The starting design is an antibody Fv modelled against a bacterial GNAT family acetyltransferase. Every structure and effect on binding described here is a computed prediction; none has been measured at the bench.

Target sequence: MFTLALVKKECFCGSFGDMRYRLCKEEEKLCASVYPEPYCWEATPEEQKQSEYFDLSDEGIEQAVAWLNQKYKENFSD

Starting design, numbered sequentially along each chain: VH: DVQLQESGPSLVKPSQTLSLTCSVTGDSFRSRSRSWIRKFPGNRLEYMGYVRRKKGTEYNPSLKSRISITRDTSKNQYYLDLNSVTTEDTATYYCANASLEYWGQGTLVTVSA VL: DIVLTQSPATLSVTPGNSVSLSCRASQSVKYYLHWYQQKSHESPRLLIKFASNLESGIPSRFSGSGSGTDFTLSINSVETEDFGMYFCQQDFSEPETFGGGTKLEIK

Predicted structure:
Amino acid sequence: MFTLALVKKECFCGSFGDMRYRLCKEEEKLCASVYPEPYCWEATPEEQKQSEYFDLSDEGIEQAVAWLNQKYKENFSD
Amino acid sequence: DVQLQESGPSLVKPSQTLSLTCSVTGDSFRSRSRSWIRKFPGNRLEYMGYVRRKKGTEYNPSLKSRISITRDTSKNQYYLDLNSVTTEDTATYYCANASLEYWGQGTLVTVSA
Amino acid sequence: DIVLTQSPATLSVTPGNSVSLSCRASQSVKYYLHWYQQKSHESPRLLIKFASNLESGIPSRFSGSGSGTDFTLSINSVETEDFGMYFCQQDFSEPETFGGGTKLEIK
């Protein structure tokens, strides 16, 4: 479970199936990102990364989770 | 960026199968699922279903017995087959990515005897 | 199926005035509610995703609010290019569904 307090302090990384994801504070926004296996974020080609920005708020965290679920369905589920 | 184009016959007779192709060009590393949507006369939109990056499909239950969505990854093409059409299937048909962020131009299909 | 009810069906407005369009869901869709514009002879254009997140390239006069079952699209100072159909769409529960639309027309 992601909380606003924790996201303000550290970048969260994880995976769900083939989808790797990040939730990070960037400036005063919440940045959600997805990218495929097998490489780490830094080694993954930029054209394979997708990011979306949300308000740094409890609402923004819920919207970011919705976005992550949508991206999983779109390009990583089967 | 990514471009989608629907193609196929504009007139289909009742009881036949409506078959459409969605051709995809441009960079699509981030989106491999494709959806089909149709718009009836009178501005009603209906989500028809989608095919996932491999073989998985999800169809609107209202169409499940008649619809098939398939893909040919080597041609970057996606296909809609709708069986046993009636005049009520007259609509503009669109393909789009699964999150409906970008859409093809649409193609009008008229079902008429 | 989740029914999305849009109101009003038609909204007449003089350019420069502001309007709000309503979309109500028959059950909660959380933030999985998106707004589209469709002008005559064009494909739908995504305006707002996840209730309030403005799509890149969409003018800032468009905004969205709400969650759960009650959602609003607002257009501040309507421009002549804004006239057309507006649809809400949910992808929380399958099958995905659209609202019946609101026609925005010149008064």
């Amino acid at each position: 479970m992601f909380t606003l307090a924790l996201v303000k302090k550290e970048c969260f990384c994880g995976s769900f199936g083939d989808m790797r994801y990040r939730l990070c504070k960037e400036e005063e926004k919440l940045c959600a990102s997805v990218y495929p296996e097998p490489y780490c974020w830094e080694a993954t080609p930029e054209e394979q990364k997708q990011s979306e920005y949300f308000d740094l708020s409890d609402e923004g965290i819920e919207q970011a989770v919705a976005w992550l679920n949508q991206k999983y369905k779109e390009n990583f589920s089967d | 960026d990514v471009q989608l184009q629907e193609s196929g016959p504009s007139l289909v007779k009742p009881s036949q199968t409506l078959s459409l192709t969605c051709s995809v060009t441009g960079d699509s590393f981030r989106s491999r699922s494709r959806s089909w949507i149709r718009k009836f006369p009178g501005n009603r939109l209906e989500y028809m279903g989608y095919v996932r990056r491999k073989k998985g499909t999800e169809y609107n239950p209202s169409l499940k017995s008649r619809i098939s969505i398939t893909r040919d990854t080597s041609k970057n093409q996606y296909y809609l087959d709708l069986n046993s059409v009636t005049t009520e299937d007259t609509a503009t048909y669109y393909c789009a990515n699964a999150s409906l962020e970008y859409w093809g131009q649409g193609t009008l299909v008229t079902v008429s005897a | 199926d989740i029914v999305l009810t849009q109101s009003p069906a038609t909204l007449s407005v003089t350019p420069g005035n502001s309007v709000s369009l309503s979309c109500r869901a028959s059950q909660s869709v959380k933030y999985y509610l998106h707004w589209y514009q469709q002008k005559s002879h064009e494909s739908p254009r995504l305006l707002i995703k996840f209730a309030s997140n403005l799509e890149s390239g969409i003018p800032s006069r468009f905004s969205g609010s709400g969650s759960g079952t009650d959602f609003t699209l607002s257009i501040n100072s309507v421009e002549t290019e804004d006239f057309g159909m507006y649809f809400c769409q949910q992808d929380f529960s399958e099958p995905e569904t659209f609202g019946g639309g609101t026609k925005l027309e010149i008064k």

The Fv sits along the target's last helix. The light chain covers Glu59 to Gln70 and reaches the neighbouring strand, while heavy CDR-H1 and CDR-H3 converge on target Glu74. CDR-H2 meets the target's tail at Ser77 and Asp78, and light Glu94 and Glu96 pair with target Lys73.

## Round 1: heavy 31, light 96

With glycine in place of heavy Ser31 and leucine in place of light Glu96, the design scores far below the start. The serine donated a hydrogen bond to target Glu74, and the glutamate formed a salt bridge with target Lys73. Neither replacement can do that job, and no reliable pose emerges.

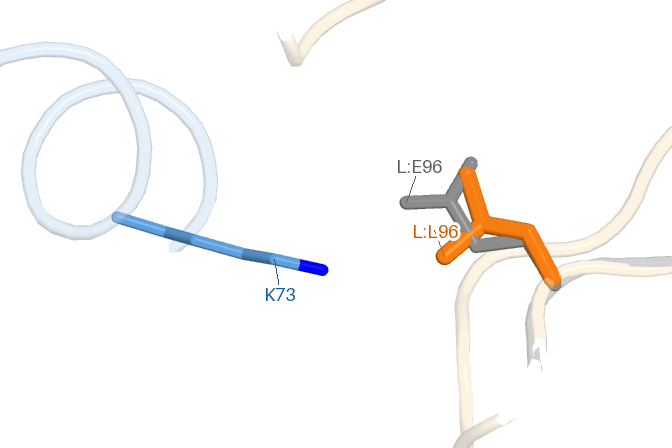
Leucine in place of light Glu96 near target Lys73, overlaid on the earlier pose, with the old side chain gray, the new orange and the target blue. These views use one predicted model apiece and draw its polar contacts as dashes; the text follows the consensus of the predictions, so the two can differ.

## Round 2: heavy 52

Lysine in place of heavy Arg52 is predicted to strengthen binding, and is carried forward. Arginine hydrogen-bonded to target Ser77 and lay against Ser77 and Asp78; lysine keeps only the Asp78 contact. The positive charge stays beside an acidic residue, but the contacts do not explain the gain.

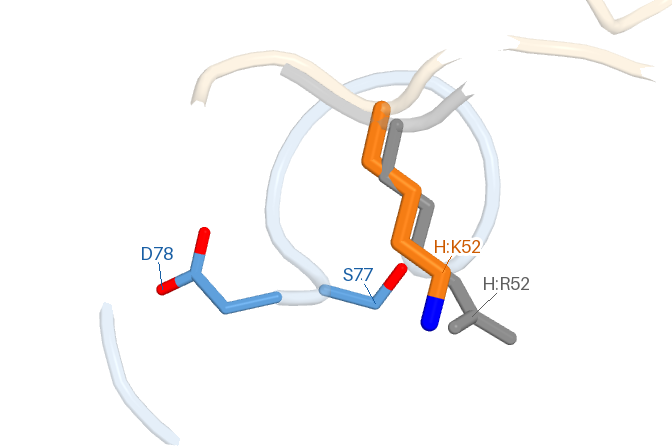
Lysine in place of heavy Arg52, with target Ser77 and Asp78.

## Round 3: heavy 33, light 32 and 50

Leucine in place of heavy Ser33, lysine in place of light Tyr32 and glycine in place of light Phe50 are expected to reduce affinity sharply. The serine bonded to target Glu74's backbone, the tyrosine touched target Ala66 and bonded to Asn69, and the phenylalanine covered target Gln63, Ala66, Trp67 and Gln70. The variant cannot be placed confidently. Stripping aromatic cover from the helix is a plausible cause.

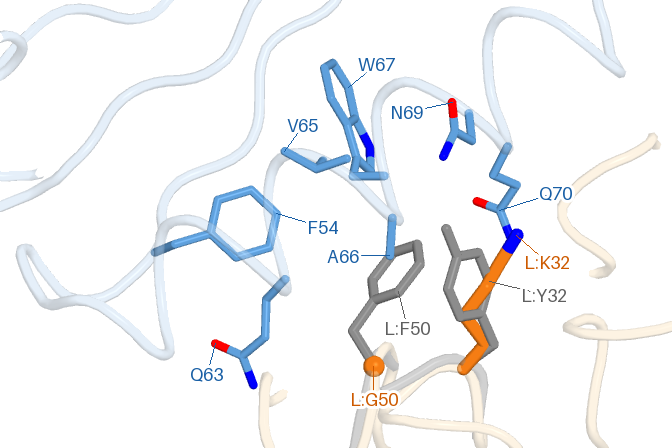
Glycine in place of light Phe50 and lysine in place of light Tyr32, overlaid on the earlier pose near target Ala66, Trp67 and Asn69.

## Round 4: heavy 31 and 99

Given asparagine in place of heavy Ser31 and glycine in place of heavy Ser99, the modelled interface deteriorates badly. Both serines hydrogen-bonded to target Glu74. Asparagine finds no lasting contact, and glycine only grazes target Gln70 and Glu74. Heavy Arg32 gains a salt bridge to Glu74, apparently too little compensation.

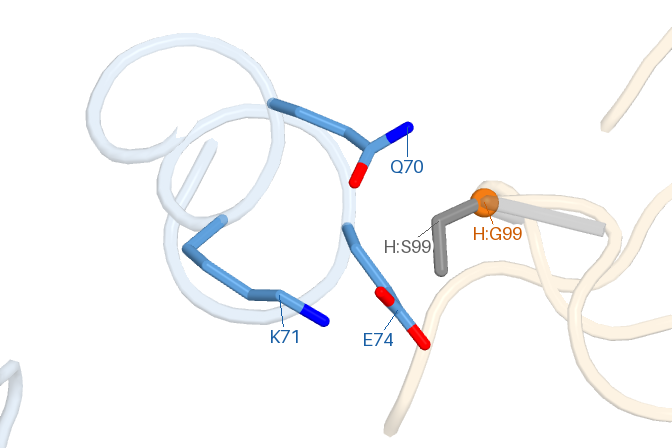
Glycine in place of heavy Ser99, with target Gln70, Lys71 and Glu74.

## Round 5: light 91

Histidine in place of light Asp91 is predicted to weaken binding. The ring rests against target Gln70 but loses the aspartate's hydrogen bond, suggesting that this amide prefers a well-placed acceptor to simple contact.

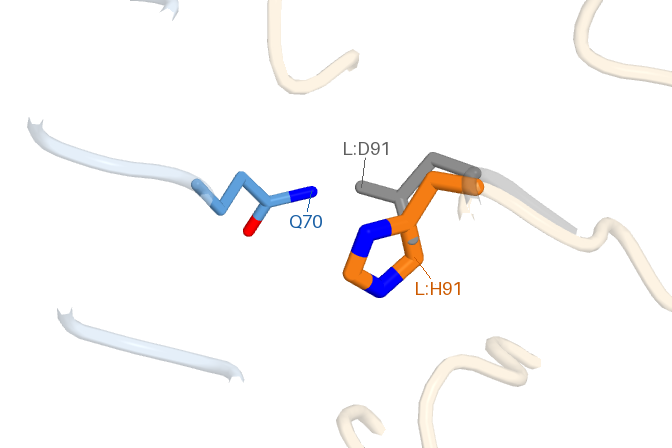
Histidine in place of light Asp91, with target Gln70.

## Round 6: heavy 54, light 53

Arginine in place of heavy Lys54 and valine in place of light Asn53 are predicted to boost binding, and both stay. Lysine merely touched target Asp78, whereas arginine adds a salt bridge. Valine gives up a hydrogen bond to target Tyr53's backbone but offers a nonpolar surface to target Phe54. Either could account for the gain.

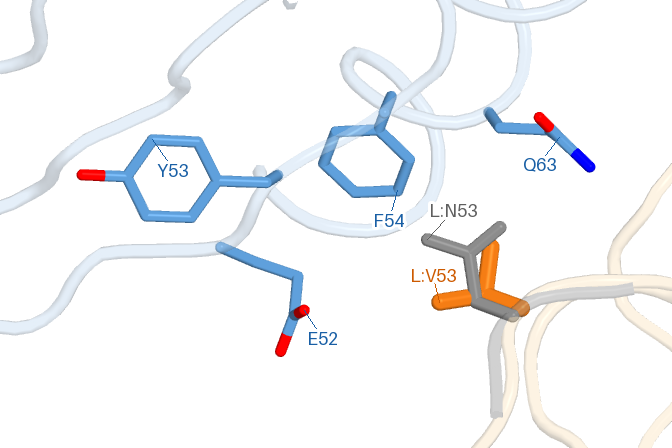
Valine in place of light Asn53, with target Tyr53 and Phe54.

## Round 7: light 91

Histidine in place of light Asp91, now on the updated design, scores far below the best design so far. Again, packing replaces the hydrogen bond to target Gln70. Light His34 picks up a bond to that glutamine, but seemingly cannot stand in for the aspartate.

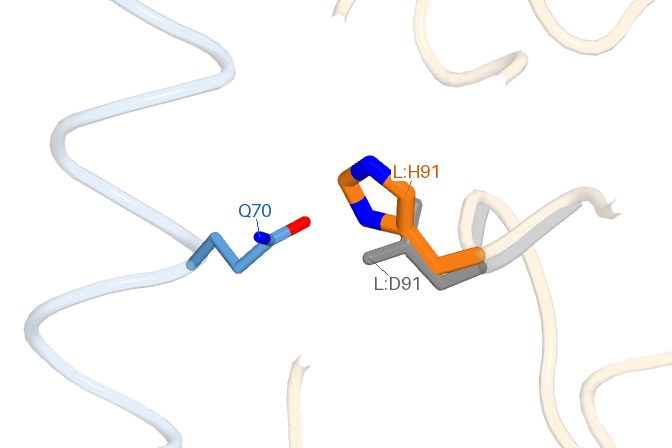
Histidine in place of light Asp91, beside target Gln70.

## Round 8: heavy 30 and 31, light 91

Aspartate in place of heavy Arg30, lysine in place of heavy Ser31 and leucine in place of light Asp91 are expected to reduce affinity greatly. Position 30 loses its hold on target Glu47, Lys49, Gln50 and Asn75, and the lysine only brushes target Glu74 and Asn75. Leucine, like histidine, touches target Gln70 without bonding. With so much polar contact gone, blame cannot be apportioned.

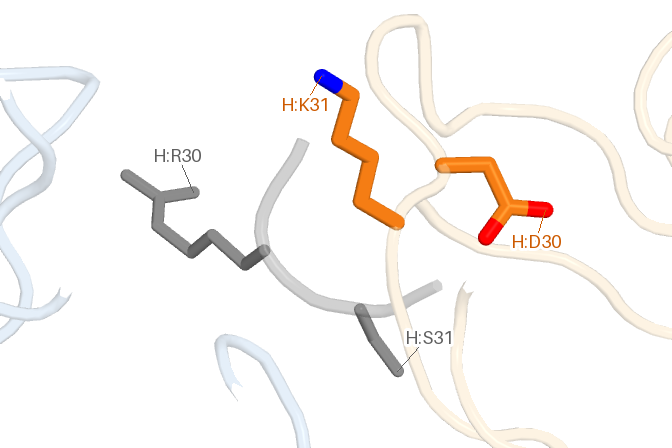
Aspartate in place of heavy Arg30 and lysine in place of heavy Ser31, with the old binder overlaid on the new pose and no target residue near enough to draw.

## Round 9: heavy 33, light 50

With threonine in place of heavy Ser33 and lysine in place of light Phe50, the modelled interface deteriorates severely. No dependable pose remains. Threonine adds a branch close to target Glu74's backbone, while lysine puts a charge where a ring lay on target Ala66 and Trp67. The same two positions changed in round 3, so their effects remain entangled.

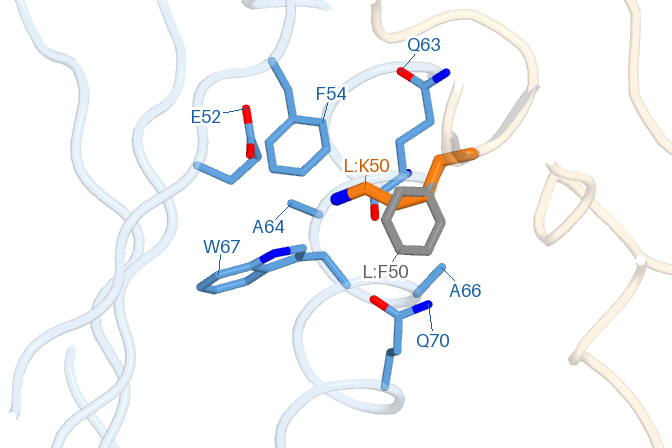
Lysine in place of light Phe50, overlaid on the earlier pose near target Gln63, Ala66, Trp67 and Gln70.

## Round 10: heavy 33 and 98, light 33

With alanine in place of heavy Ser33, phenylalanine in place of heavy Ala98 and phenylalanine in place of light Leu33, the modelled interface improves, and all three are kept. Heavy Ala33 packs against target Glu74 and bonds to it backbone to backbone, needing no hydroxyl. Heavy Phe98 spreads across target Gln70, Lys73 and Glu74, where alanine met only Glu74. Neither residue at light 33 holds the target, so any effect there is presumably indirect.

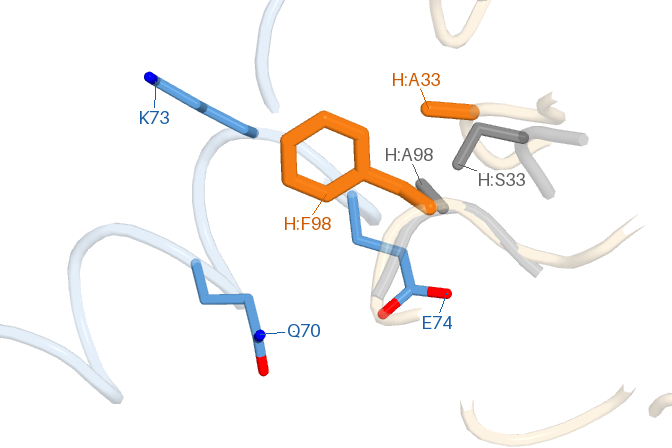
Phenylalanine in place of heavy Ala98 and alanine in place of heavy Ser33, with target Gln70, Lys73 and Glu74.

## Round 11: heavy 53

Tyrosine in place of heavy Arg53 leaves predicted binding about level, and is not kept. The salt bridge to target Asp18 and the contacts with target Phe76 disappear, and tyrosine only skims target Asn75. Heavy Phe29 and Arg30 gain contacts around target Glu47, perhaps offsetting the loss.

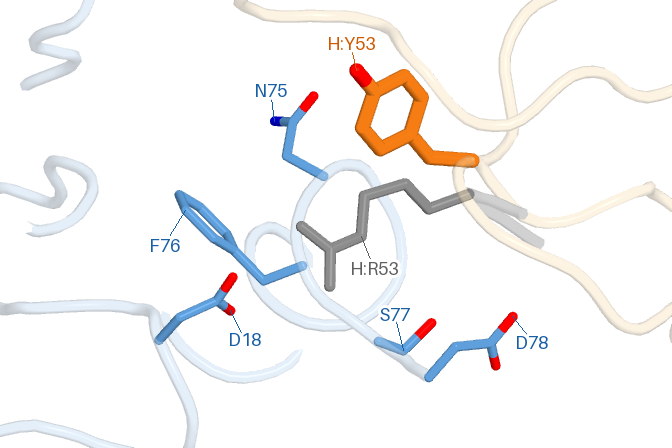
Tyrosine in place of heavy Arg53, with target Asp18, Asn75 and Phe76.

## Round 12: heavy 33, 52 and 98

Serine in place of heavy Ala33, arginine in place of heavy Lys52 and alanine in place of heavy Phe98 score about even with the best design so far, which stands. These reversions restore the hydrogen bond to target Ser77 and add serine bonds to the target backbone, while shrinking the packing at heavy 98. Phe98 therefore looks dispensable in this combination, and light Phe33 may have contributed in round 10.

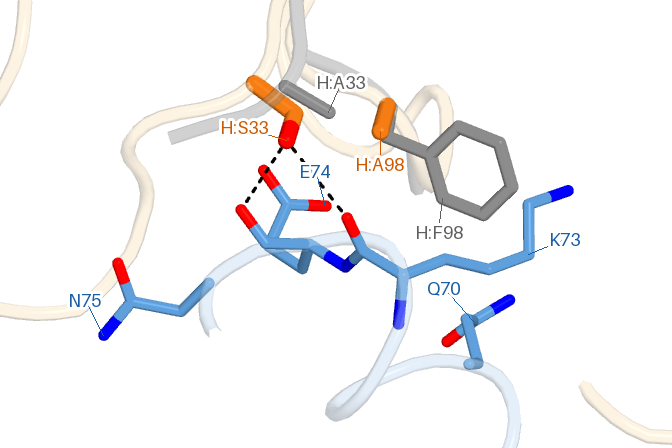
Alanine in place of heavy Phe98 and serine in place of heavy Ala33, with target Gln70, Lys73 and Glu74.

## Round 13: heavy 28, light 52

Asparagine in place of heavy Ser28 and tryptophan in place of light Ser52 hardly alter expected affinity, and neither is retained. Position 28 loses only a glancing touch on target Glu47. Tryptophan exchanges a hydrogen bond to target Gln63 for packing against Glu59 and Gln63, apparently an even trade.

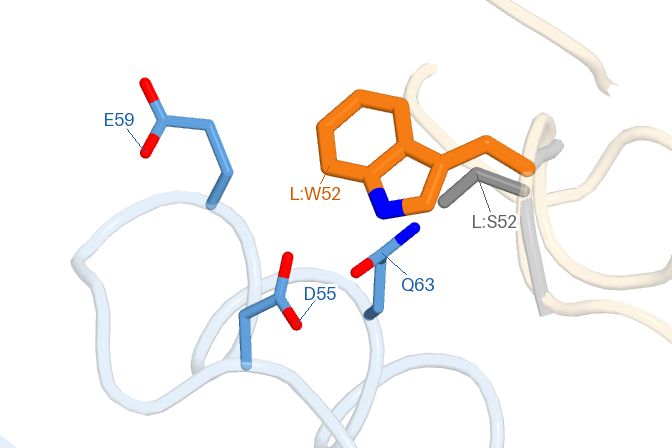
Tryptophan in place of light Ser52, with target Glu59 and Gln63.

## Round 14: heavy 98, light 52

Aspartate in place of heavy Phe98 and threonine in place of light Ser52 are predicted to diminish binding. Threonine preserves the bond to target Gln63, making aspartate the likelier cause. It gains a salt bridge with target Lys73 but leaves Gln70 and sets a negative charge against Glu74. Since alanine was tolerated here, charge may matter more than lost bulk.

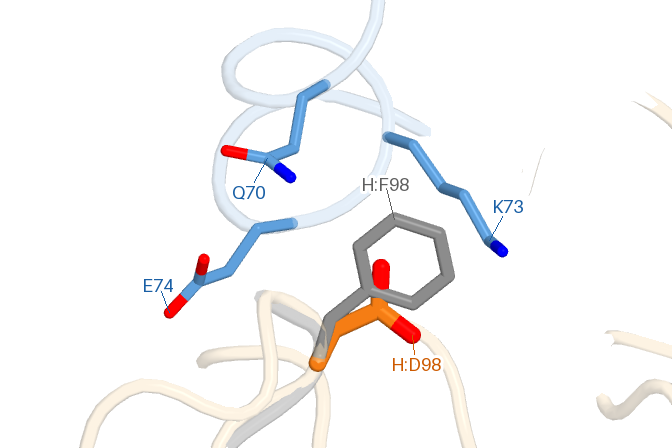
Aspartate in place of heavy Phe98, with target Gln70, Lys73 and Glu74.

## Round 15: heavy 29 and 33

Asparagine in place of heavy Phe29 and histidine in place of heavy Ala33 score below the best design so far. Position 29 lets go of target Gln50 and Asn75. Histidine bonds to target Lys73's backbone, but the backbone pairing with Glu74 is lost, as is heavy Asn97's packing there. The ring may be too large for this spot.

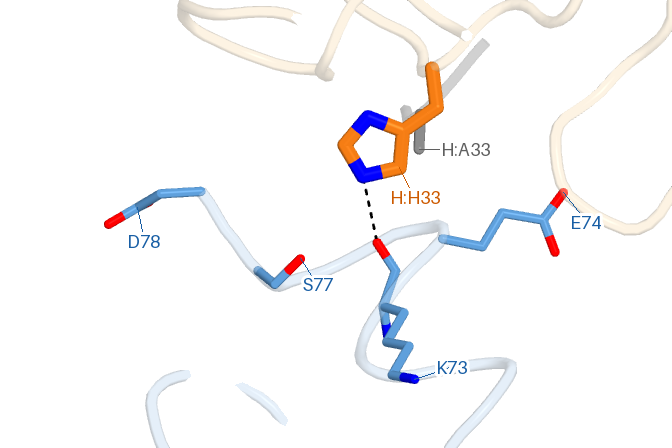
Histidine in place of heavy Ala33, with target Lys73 and Glu74.

## Round 16: heavy 29

Isoleucine in place of heavy Phe29 makes no clear difference to predicted binding, and is dropped. It too loses target Gln50 and Asn75, while heavy Ser31 and Arg53 pick up Asn75. Those phenylalanine contacts seem expendable, which points tentatively to histidine in round 15.

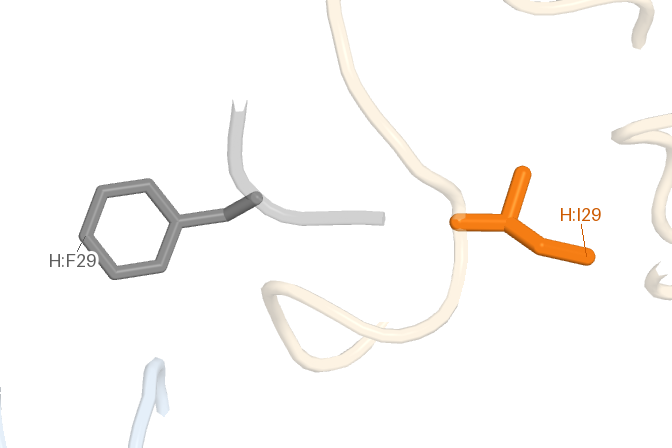
Isoleucine in place of heavy Phe29, with the old binder overlaid on the new pose and no target residue near enough to draw.

## What the target wants

The best design overall comes from round 10 and scores far above the start, with a confidently modelled interface. It carries heavy Ala33, Lys52, Arg54 and Phe98, and light Phe33 and Val53.

Final design: VH: DVQLQESGPSLVKPSQTLSLTCSVTGDSFRSRARSWIRKFPGNRLEYMGYVKRRKGTEYNPSLKSRISITRDTSKNQYYLDLNSVTTEDTATYYCANFSLEYWGQGTLVTVSA VL: DIVLTQSPATLSVTPGNSVSLSCRASQSVKYYFHWYQQKSHESPRLLIKFASVLESGIPSRFSGSGSGTDFTLSINSVETEDFGMYFCQQDFSEPETFGGGTKLEIK

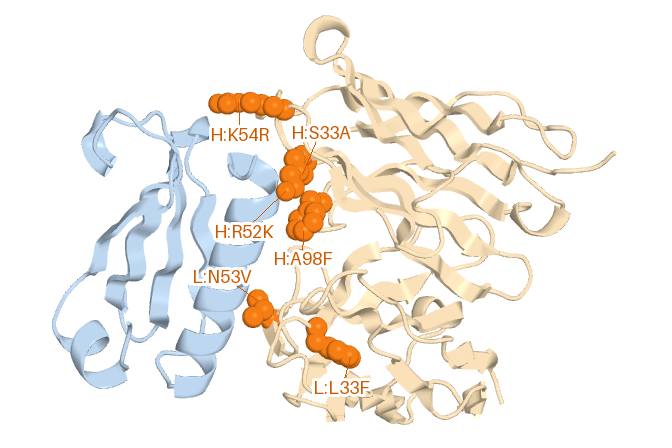
The final complex, with the target pale blue, the binder pale orange and the changed side chains as orange spheres.

The predictions favor hydrogen-bonding partners for target Gln70 and Glu74. Light Asp91 has the clearest support, and heavy Asn97 and Ser99 supply bonds to Glu74. Heavy 33 appears to need a small side chain, alanine or serine, and heavy 98 an uncharged one. Aromatic light Tyr32 and Phe50 cover the helix, light Val53 meets target Phe54, and basic residues at heavy 52 and 54 suit target Asp78. Heavy 29 and 53 and light 52 seem more permissive.

The predictions argue against trading light Asp91's bond for packing. With less certainty, since these changes came in combinations, they also discourage replacing light Phe50 or heavy Ser31, enlarging heavy 33, and putting an acid beside target Glu74.